A phenylalanine on a helix of the target, a Lactococcus phage envelope protein, lies where two helices and a loop of an 82-residue minibinder converge. All structures and binding effects described here are computed predictions, not experimental results.

Target: MKLLNNLKNAMSKSEKVRPKIGGFPYLAECLREEGFTKNTWYLPSGDSFYFTKEGSLVIPGKPLIEDITTYPPYSEEKLISALRTDQSGETTFLEFLMNTWKSGIVKYEVNFIERYIIYYGADGETYKETYPAVEIN

Starting binder: DPSSRMDSIAANLIIQYLQLLAEKNPKFRKLYEKVLEKAEKYPANEFGDAIKELLEEYSEEDDGDEDTEDIKEFLEAFKEAQ

This is the structural model for those sequences.
Amino acid sequence: MKLLNNLKNAMSKSEKVRPKIGGFPYLAECLREEGFTKNTWYLPSGDSFYFTKEGSLVIPGKPLIEDITTYPPYSEEKLISALRTDQSGETTFLEFLMNTWKSGIVKYEVNFIERYIIYYGADGETYKETYPAVEIN
Amino acid sequence: DPSSRMDSIAANLIIQYLQLLAEKNPKFRKLYEKVLEKAEKYPANEFGDAIKELLEEYSEEDDGDEDTEDIKEFLEAFKEAQ
């Protein structure tokens, strides 16, 4: 079994089919088609975990933000503000990551089967968003 | 567009994949560093166009390395994403 090949296939196919804006559902569906059920990403370390029914693929990360030895208090209001600001194009990608850290988020998890993302605070706080099903041809 | 709020999630997955490819073939470490520089300057929905310019430089490099072919395959798909 070569989970890395499955990941390569999903990434290459996704780049051929996803629109520039609103493309995440297409990438997620390509990953689901290759057998991935979930991805969990940890903000402090940058570690990425892909899951399948038969095992996991780990991409050891590098921290993308600094000063991560302590975690900020969770604030759903700040998280929603960060998400909306980023959606409007007002933050760069790294500013978005920094703003989610400042909102008290330590990891997020995408479920490719149920089509949601959950943002996690350090004390078990959660915030959930869903994304639509799409068709890949 | 509600689905556009997840453009940064897609960008993050792509960056992690590029990081993996750069770790497998150190000659692409500089490319990965430049991708991170673009991540510092652009929102997620403009990120792809900025990366296309960088990645076109690598389309000229062909040394028969299998990891190089993986990068080229991804680059070609990325270019087609418009």

That residue is target Phe93. The binder's first helix runs past it and target Phe24, while its fourth follows the target helix bearing Lys8, Met11 and Glu15. The starting binder serves as the current lead until a variant improves on it.

## Variant 1: p.Leu36Arg/p.Asn45Tyr

Binder Leu36 rests against target Leu64, while Asn45 grazes target Lys20 and Ile21. Replacing both is expected to give a comparable binder. Tyr45 meets target Ile21 and Gly89, but Arg36 leaves Leu64, so gain and loss may cancel.

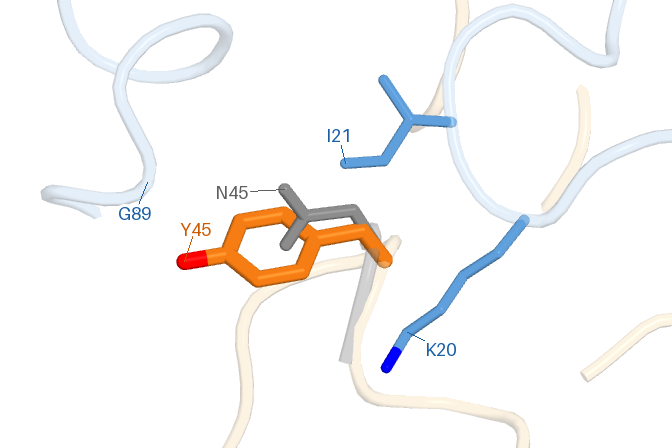
The p.Asn45Tyr substitution, old side chain gray and new orange, with target Lys20, Ile21 and Gly89 in blue. In every panel, a dashed line is a polar contact in that particular model; the description keeps to bonds found in a majority of the models.

## Variant 2: p.Ala39Trp/p.Ala77Glu

Binder Ala39 forms backbone hydrogen bonds with target Phe93 and Leu94; Ala77 touches target Ser12, Glu15 and Lys16. Expected binding stays about the same. Trp39 still touches Phe93 without those bonds, and Glu77 keeps only Lys16, suggesting that the lost contacts are dispensable.

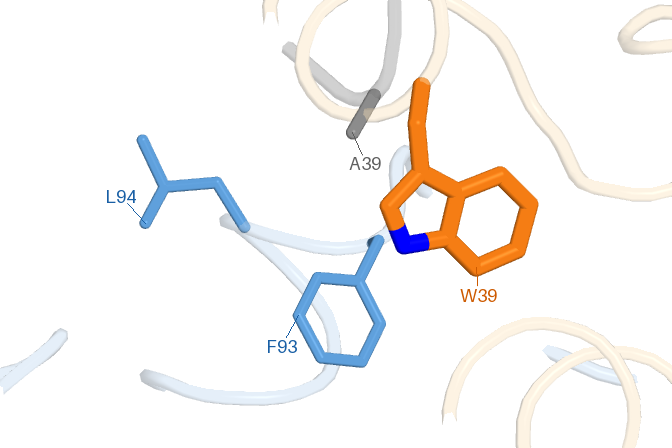
The p.Ala39Trp substitution beside target Phe93 and Leu94.

## Variant 3: p.Asp70Glu

Asp70, in binder helix 4, forms a salt bridge with target Lys8. With the longer acid, the design is expected to be neither stronger nor weaker. Glu70 touches Lys8 without the bridge, which may therefore contribute little.

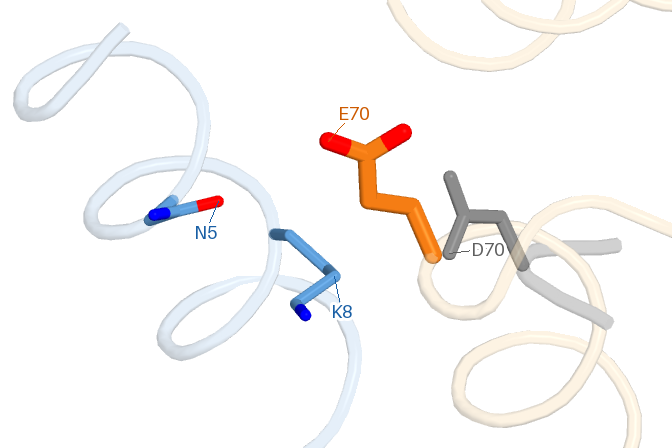
The p.Asp70Glu substitution with target Asn5 and Lys8.

## Variant 4: p.Ala10Pro

In binder helix 1, Ala10 sits against target Phe24. This variant is expected to be a weaker binder. Pro10 keeps that contact, but binder Asp7 loses its hydrogen bond to the backbone of target Gly22. Proline lacks an amide hydrogen and probably distorts the helix near its start.

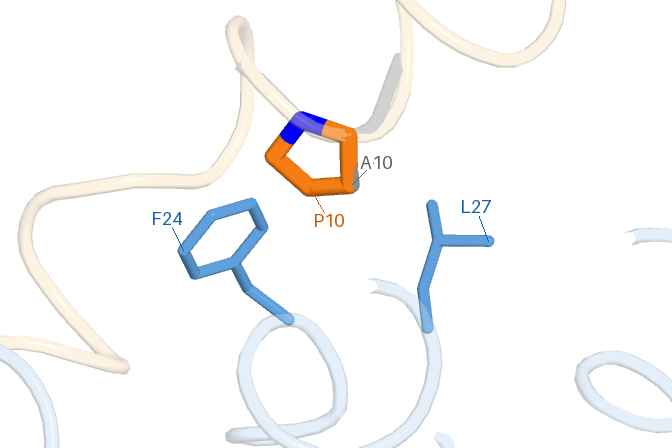
The p.Ala10Pro substitution near target Phe24 and Leu27.

## Variant 5: p.Ser3Asn

Ser3, in the binder's opening loop, touches target Pro132. A binder of similar strength is expected. Asn3 also reaches target Gly22, apparently too peripheral a contact to matter.

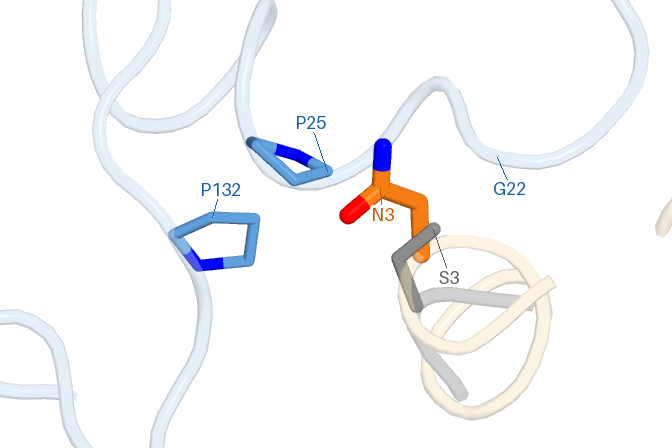
The p.Ser3Asn substitution with target Gly22, Pro25 and Pro132.

## Variant 6: p.Glu40Leu

Glu40, in binder helix 2, lies against target Leu94 and hydrogen-bonds through its backbone to target Thr92. Predicted binding hardly moves. Leu40 adds contact with target Phe93 and a backbone bond to Leu94, but binder Ala39 loses its equivalents, so the interactions seem merely to shift along.

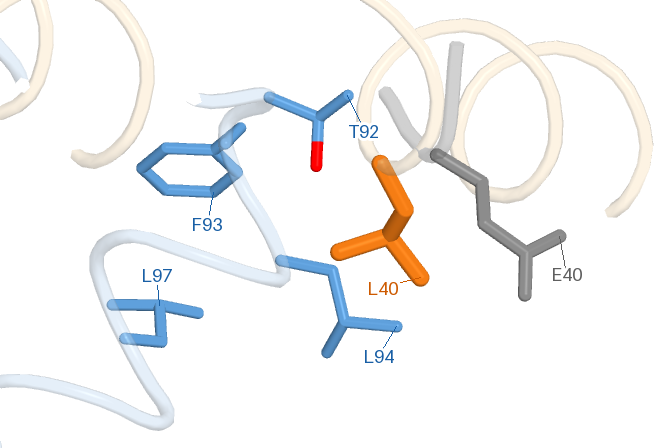
The p.Glu40Leu substitution beside target Thr92, Phe93 and Leu94.

## Variant 7: p.Phe74Tyr/p.Ala81Gly

Binder Phe74, in helix 4, contacts target Met11 and Glu15; Ala81 touches Glu15 and shares a backbone hydrogen bond with it. The pair is expected to make a stronger binder, and both substitutions enter the current lead.

Tyr74 additionally reaches target Ser12, while Gly81 only brushes the target. A hydroxyl may suit this partly polar surface, though neither substitution is tested alone.

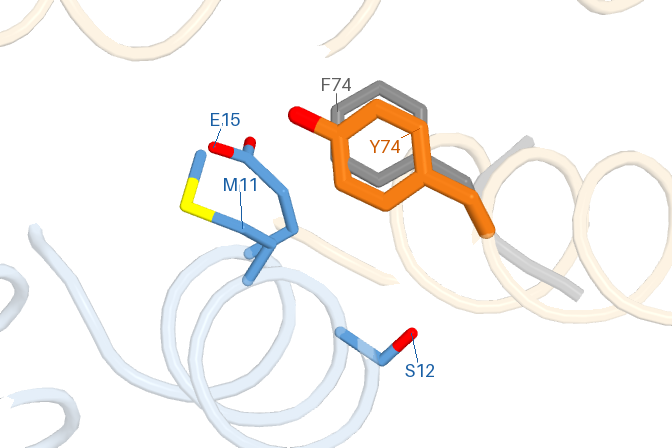
The p.Phe74Tyr substitution with target Met11, Ser12 and Glu15.

## Variant 8: p.Gln82His

The binder's last residue, Gln82, skims target Lys20. The variant is expected to match the current lead. His82 hydrogen-bonds to target Glu15 and Arg18, but at a chain end such bonds may scarcely repay the loss of water and mobility.

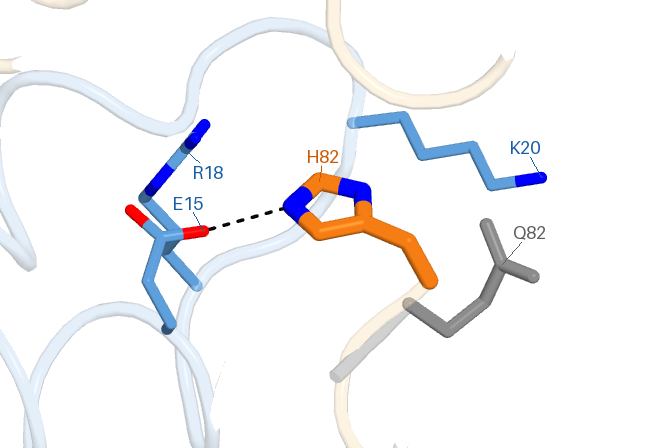
The p.Gln82His substitution near target Glu15, Arg18 and Lys20.

## Variant 9: p.Ala39Tyr

Binder Ala39 touches target Phe93 and bonds to the backbone there and at Leu94. Tyrosine leaves expected binding essentially level. It retains only the Phe93 contact, as tryptophan does, and its larger surface may offset the missing bonds.

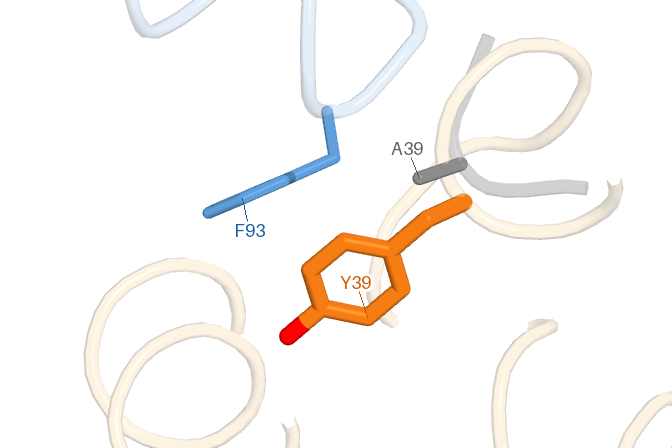
The p.Ala39Tyr substitution beside target Phe93.

## Variant 10: p.Ala11Gln/p.Glu80Leu

Binder Ala11 adjoins target Phe93, and Glu80 just reaches target Lys16. The result is expected to be an equivalent binder. Gln11 stays on Phe93, while Leu80 has no lasting contact. A new hydrogen bond from binder Tyr74 to target Glu15 may balance two backbone bonds lost at target Phe93 and Leu94.

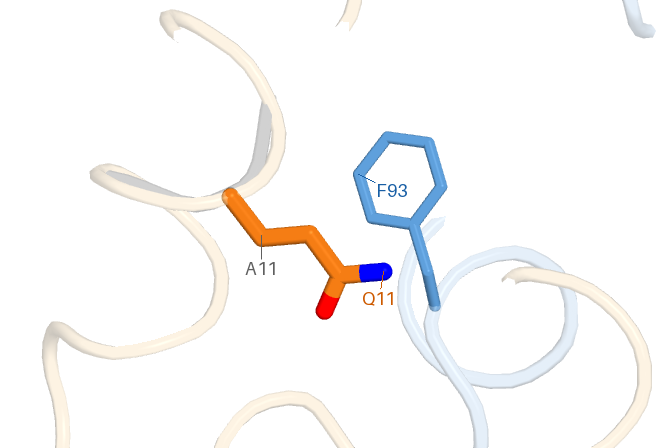
The p.Ala11Gln substitution with target Phe93.

## Variant 11: p.Phe78Met

Phe78, in binder helix 4, leans on target Glu15. A stronger binder is expected with methionine, which is carried into the current lead.

Met78 keeps the contact, binder Tyr74 gains a hydrogen bond to Glu15, and binder Glu80 settles against target Lys16. A flexible side chain may let the two helices fit better than a rigid ring allows. The Tyr74 bond alone may not suffice, since variant 10 also has it.

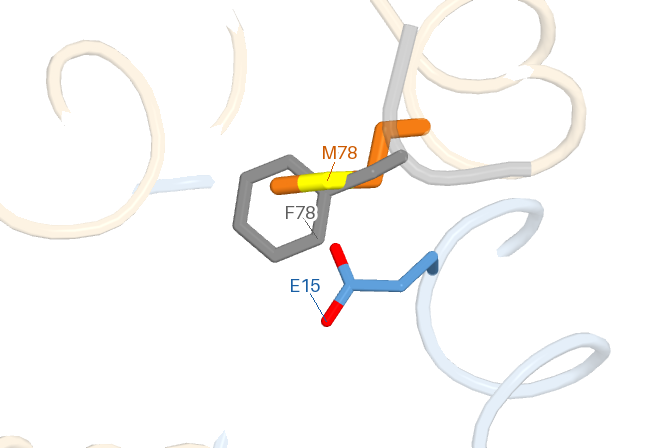
The p.Phe78Met substitution beside target Glu15.

## Variant 12: p.Glu40Gln/p.Ser59Leu

Binder Glu40 contacts target Leu94, whereas Ser59, in helix 3, has no stable target partner. No real change in binding is expected. Gln40 keeps Leu94 and bonds through its backbone to target Thr92, while Leu59 stays off the interface. The charge at position 40 appears unnecessary.

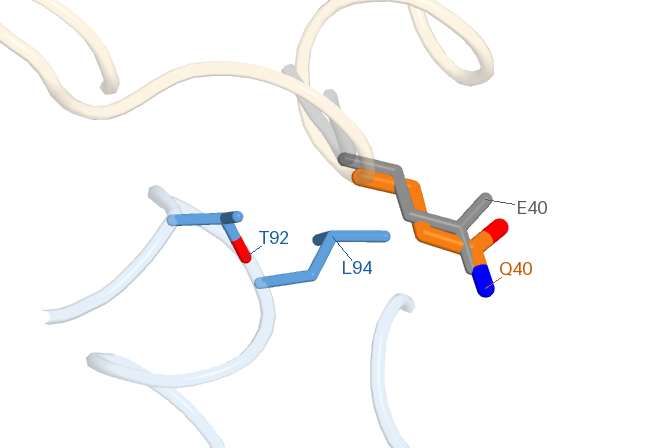
The p.Glu40Gln substitution with target Thr92 and Leu94.

## Variant 13: p.Leu36Tyr/p.Glu40Tyr

On binder helix 2, Leu36 and Glu40 meet target Leu64 and Leu94, respectively. Two tyrosines are expected to yield a weaker binder. Tyr36 moves to target Lys62, Tyr40 keeps Leu94, and binder Gln16 leaves target Trp41. Variant 1 tolerates losing both Leu64 and Trp41, so ring bulk may be the problem, though neither tyrosine can be singled out.

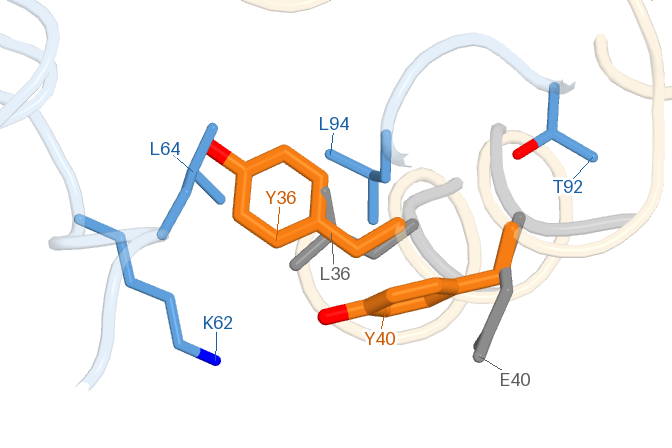
The p.Leu36Tyr/p.Glu40Tyr substitutions with target Lys62, Leu64, Thr92 and Leu94.

## Variant 14: p.Tyr17Leu

Tyr17, in binder helix 1, lies across target Leu7, Lys8 and Met11. This variant is expected to be a far weaker binder. Leu17 touches the same residues, but binder Ile14 loses target Met11 and binder Leu36 loses target Leu64. The broad aromatic side chain probably seats the binder in a way leucine cannot.

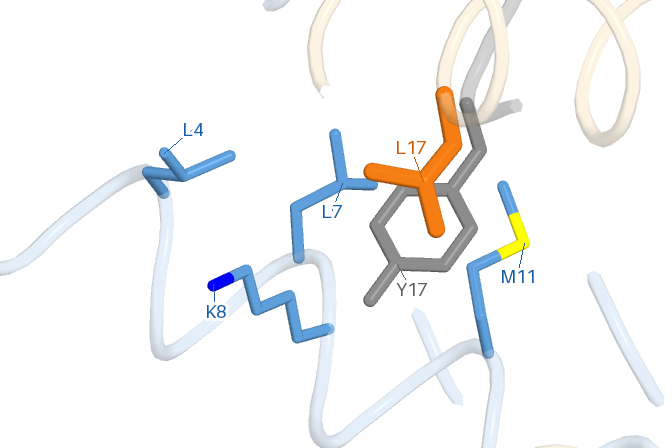
The p.Tyr17Leu substitution with target Leu4, Leu7, Lys8 and Met11.

## Variant 15: p.Tyr17Ser/p.Ala77Ser

Binder Tyr17 covers target Leu7, Lys8 and Met11, and Ala77 meets target Ser12 and Lys16. With two serines, a much weaker binder is expected. Ser17 loses Lys8, Ser77 hardly reaches its partners, and the binder's Ile14 and Leu36 contacts disappear again. The parallel with variant 14 implicates the missing tyrosine, although Ser77 may contribute.

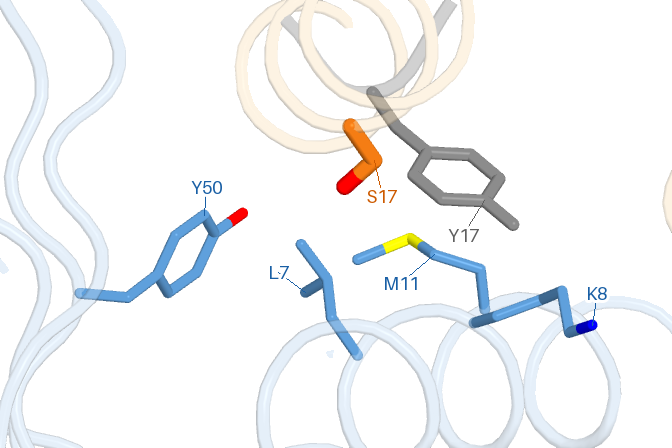
The p.Tyr17Ser substitution near target Leu7, Lys8, Met11 and Tyr50.

## Variant 16: p.Ser3Tyr/p.Met78His

In the current lead, Ser3 grazes target Gly22 and Met78 rests on target Glu15. The combination is expected to be a weaker binder. Tyr3 gains target Pro132 and His78 hydrogen-bonds to Glu15, while binder Ile9 loses target Phe96. Restoring a ring at position 78 may undo methionine's benefit, but the two effects are not separated.

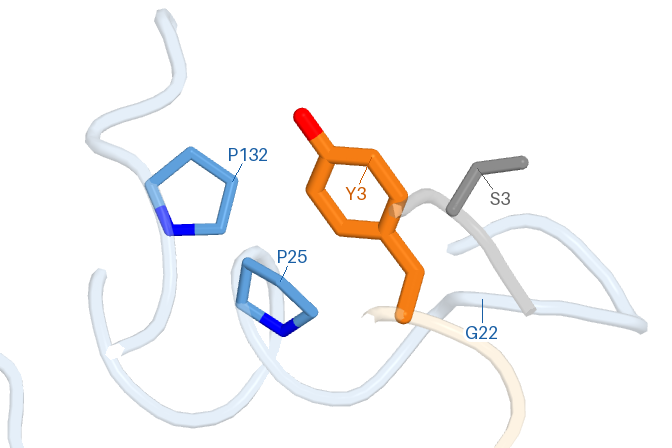
The p.Ser3Tyr substitution with target Gly22, Pro25 and Pro132.

## Variant 17: p.Ser4Ala/p.Asn45Lys

Binder Ser4 lightly brushes target Ile21, Gly22 and Gln87, while Asn45 contacts Ile21. Expected binding is on a par with the current lead. Ala4 remains marginal, and Lys45 adds target Gly89 and a salt bridge to target Glu90. These contacts do not explain the lack of gain.

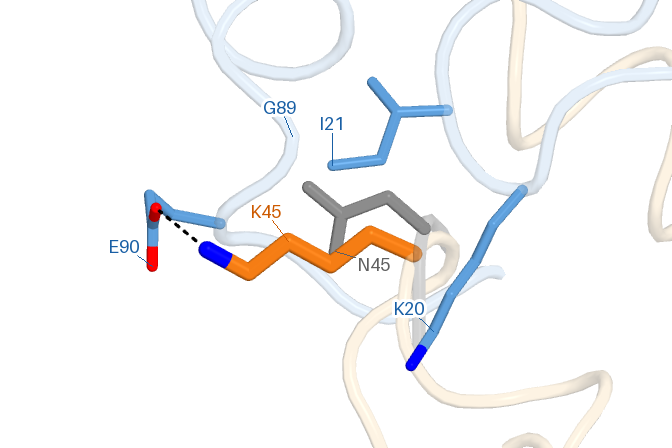
The p.Asn45Lys substitution beside target Lys20, Ile21, Gly89 and Glu90.

## Variant 18: p.Ala44Lys/p.Gly48Arg

Neither Ala44, in a binder loop, nor Gly48, in helix 3, consistently touches the target. The variant is expected to be a stronger binder and becomes the current lead.

Lys44 forms a salt bridge with target Asp86 and hydrogen bonds with target Gly89, Thr91 and Thr92. Arg48 pairs with target Glu15, bonds to its backbone and touches target Lys20, though it approaches the like charge of target Arg18. Both long, basic side chains plausibly help by reaching acidic partners, but their shares are unknown.

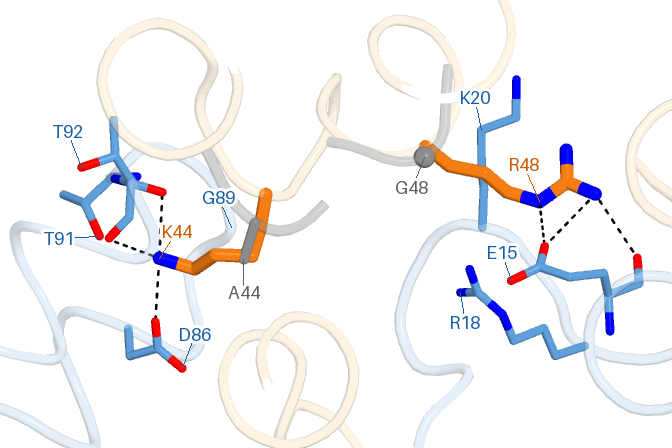
The p.Ala44Lys/p.Gly48Arg substitutions with target Glu15, Arg18, Lys20, Asp86, Gly89, Thr91 and Thr92.

## The resulting design

The best design overall carries p.Ala44Lys/p.Gly48Arg/p.Phe74Tyr/p.Phe78Met/p.Ala81Gly. It is expected to be a far stronger binder than the start, and its interface is modelled with confidence.

Final binder: DPSSRMDSIAANLIIQYLQLLAEKNPKFRKLYEKVLEKAEKYPKNEFRDAIKELLEEYSEEDDGDEDTEDIKEYLEAMKEGQ

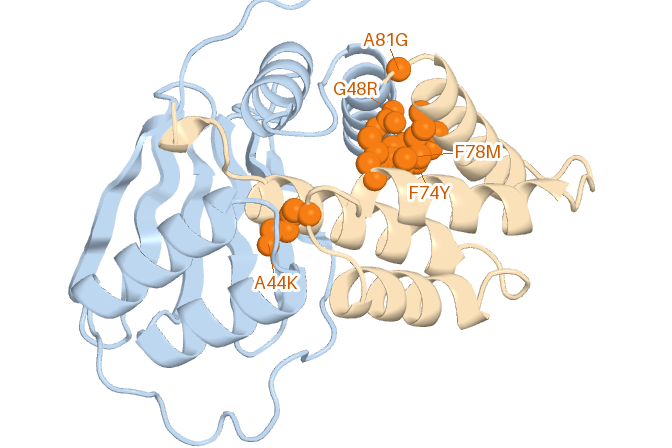
The final complex, target pale blue and binder pale orange, with side chains that differ from the start as orange spheres.

The predictions favor an intact first helix, with Met6, Ile9 and Ala10 around target Phe24, Asn12 and Ile15 on target Phe93, and especially Tyr17 across target Leu7, Lys8 and Met11. Around this core they favor flexible Met78 against target Glu15, Tyr74 together with Gly81, and long basic side chains at binder positions 44 and 48 facing target Asp86 and Glu15.

They disfavor leucine or serine at binder position 17, proline at 10, paired tyrosines at 36 and 40, and Tyr3 combined with His78. Binder positions 39, 45 and 70 tolerate the replacements tried, while extra contacts at the chain ends bring no predicted gain.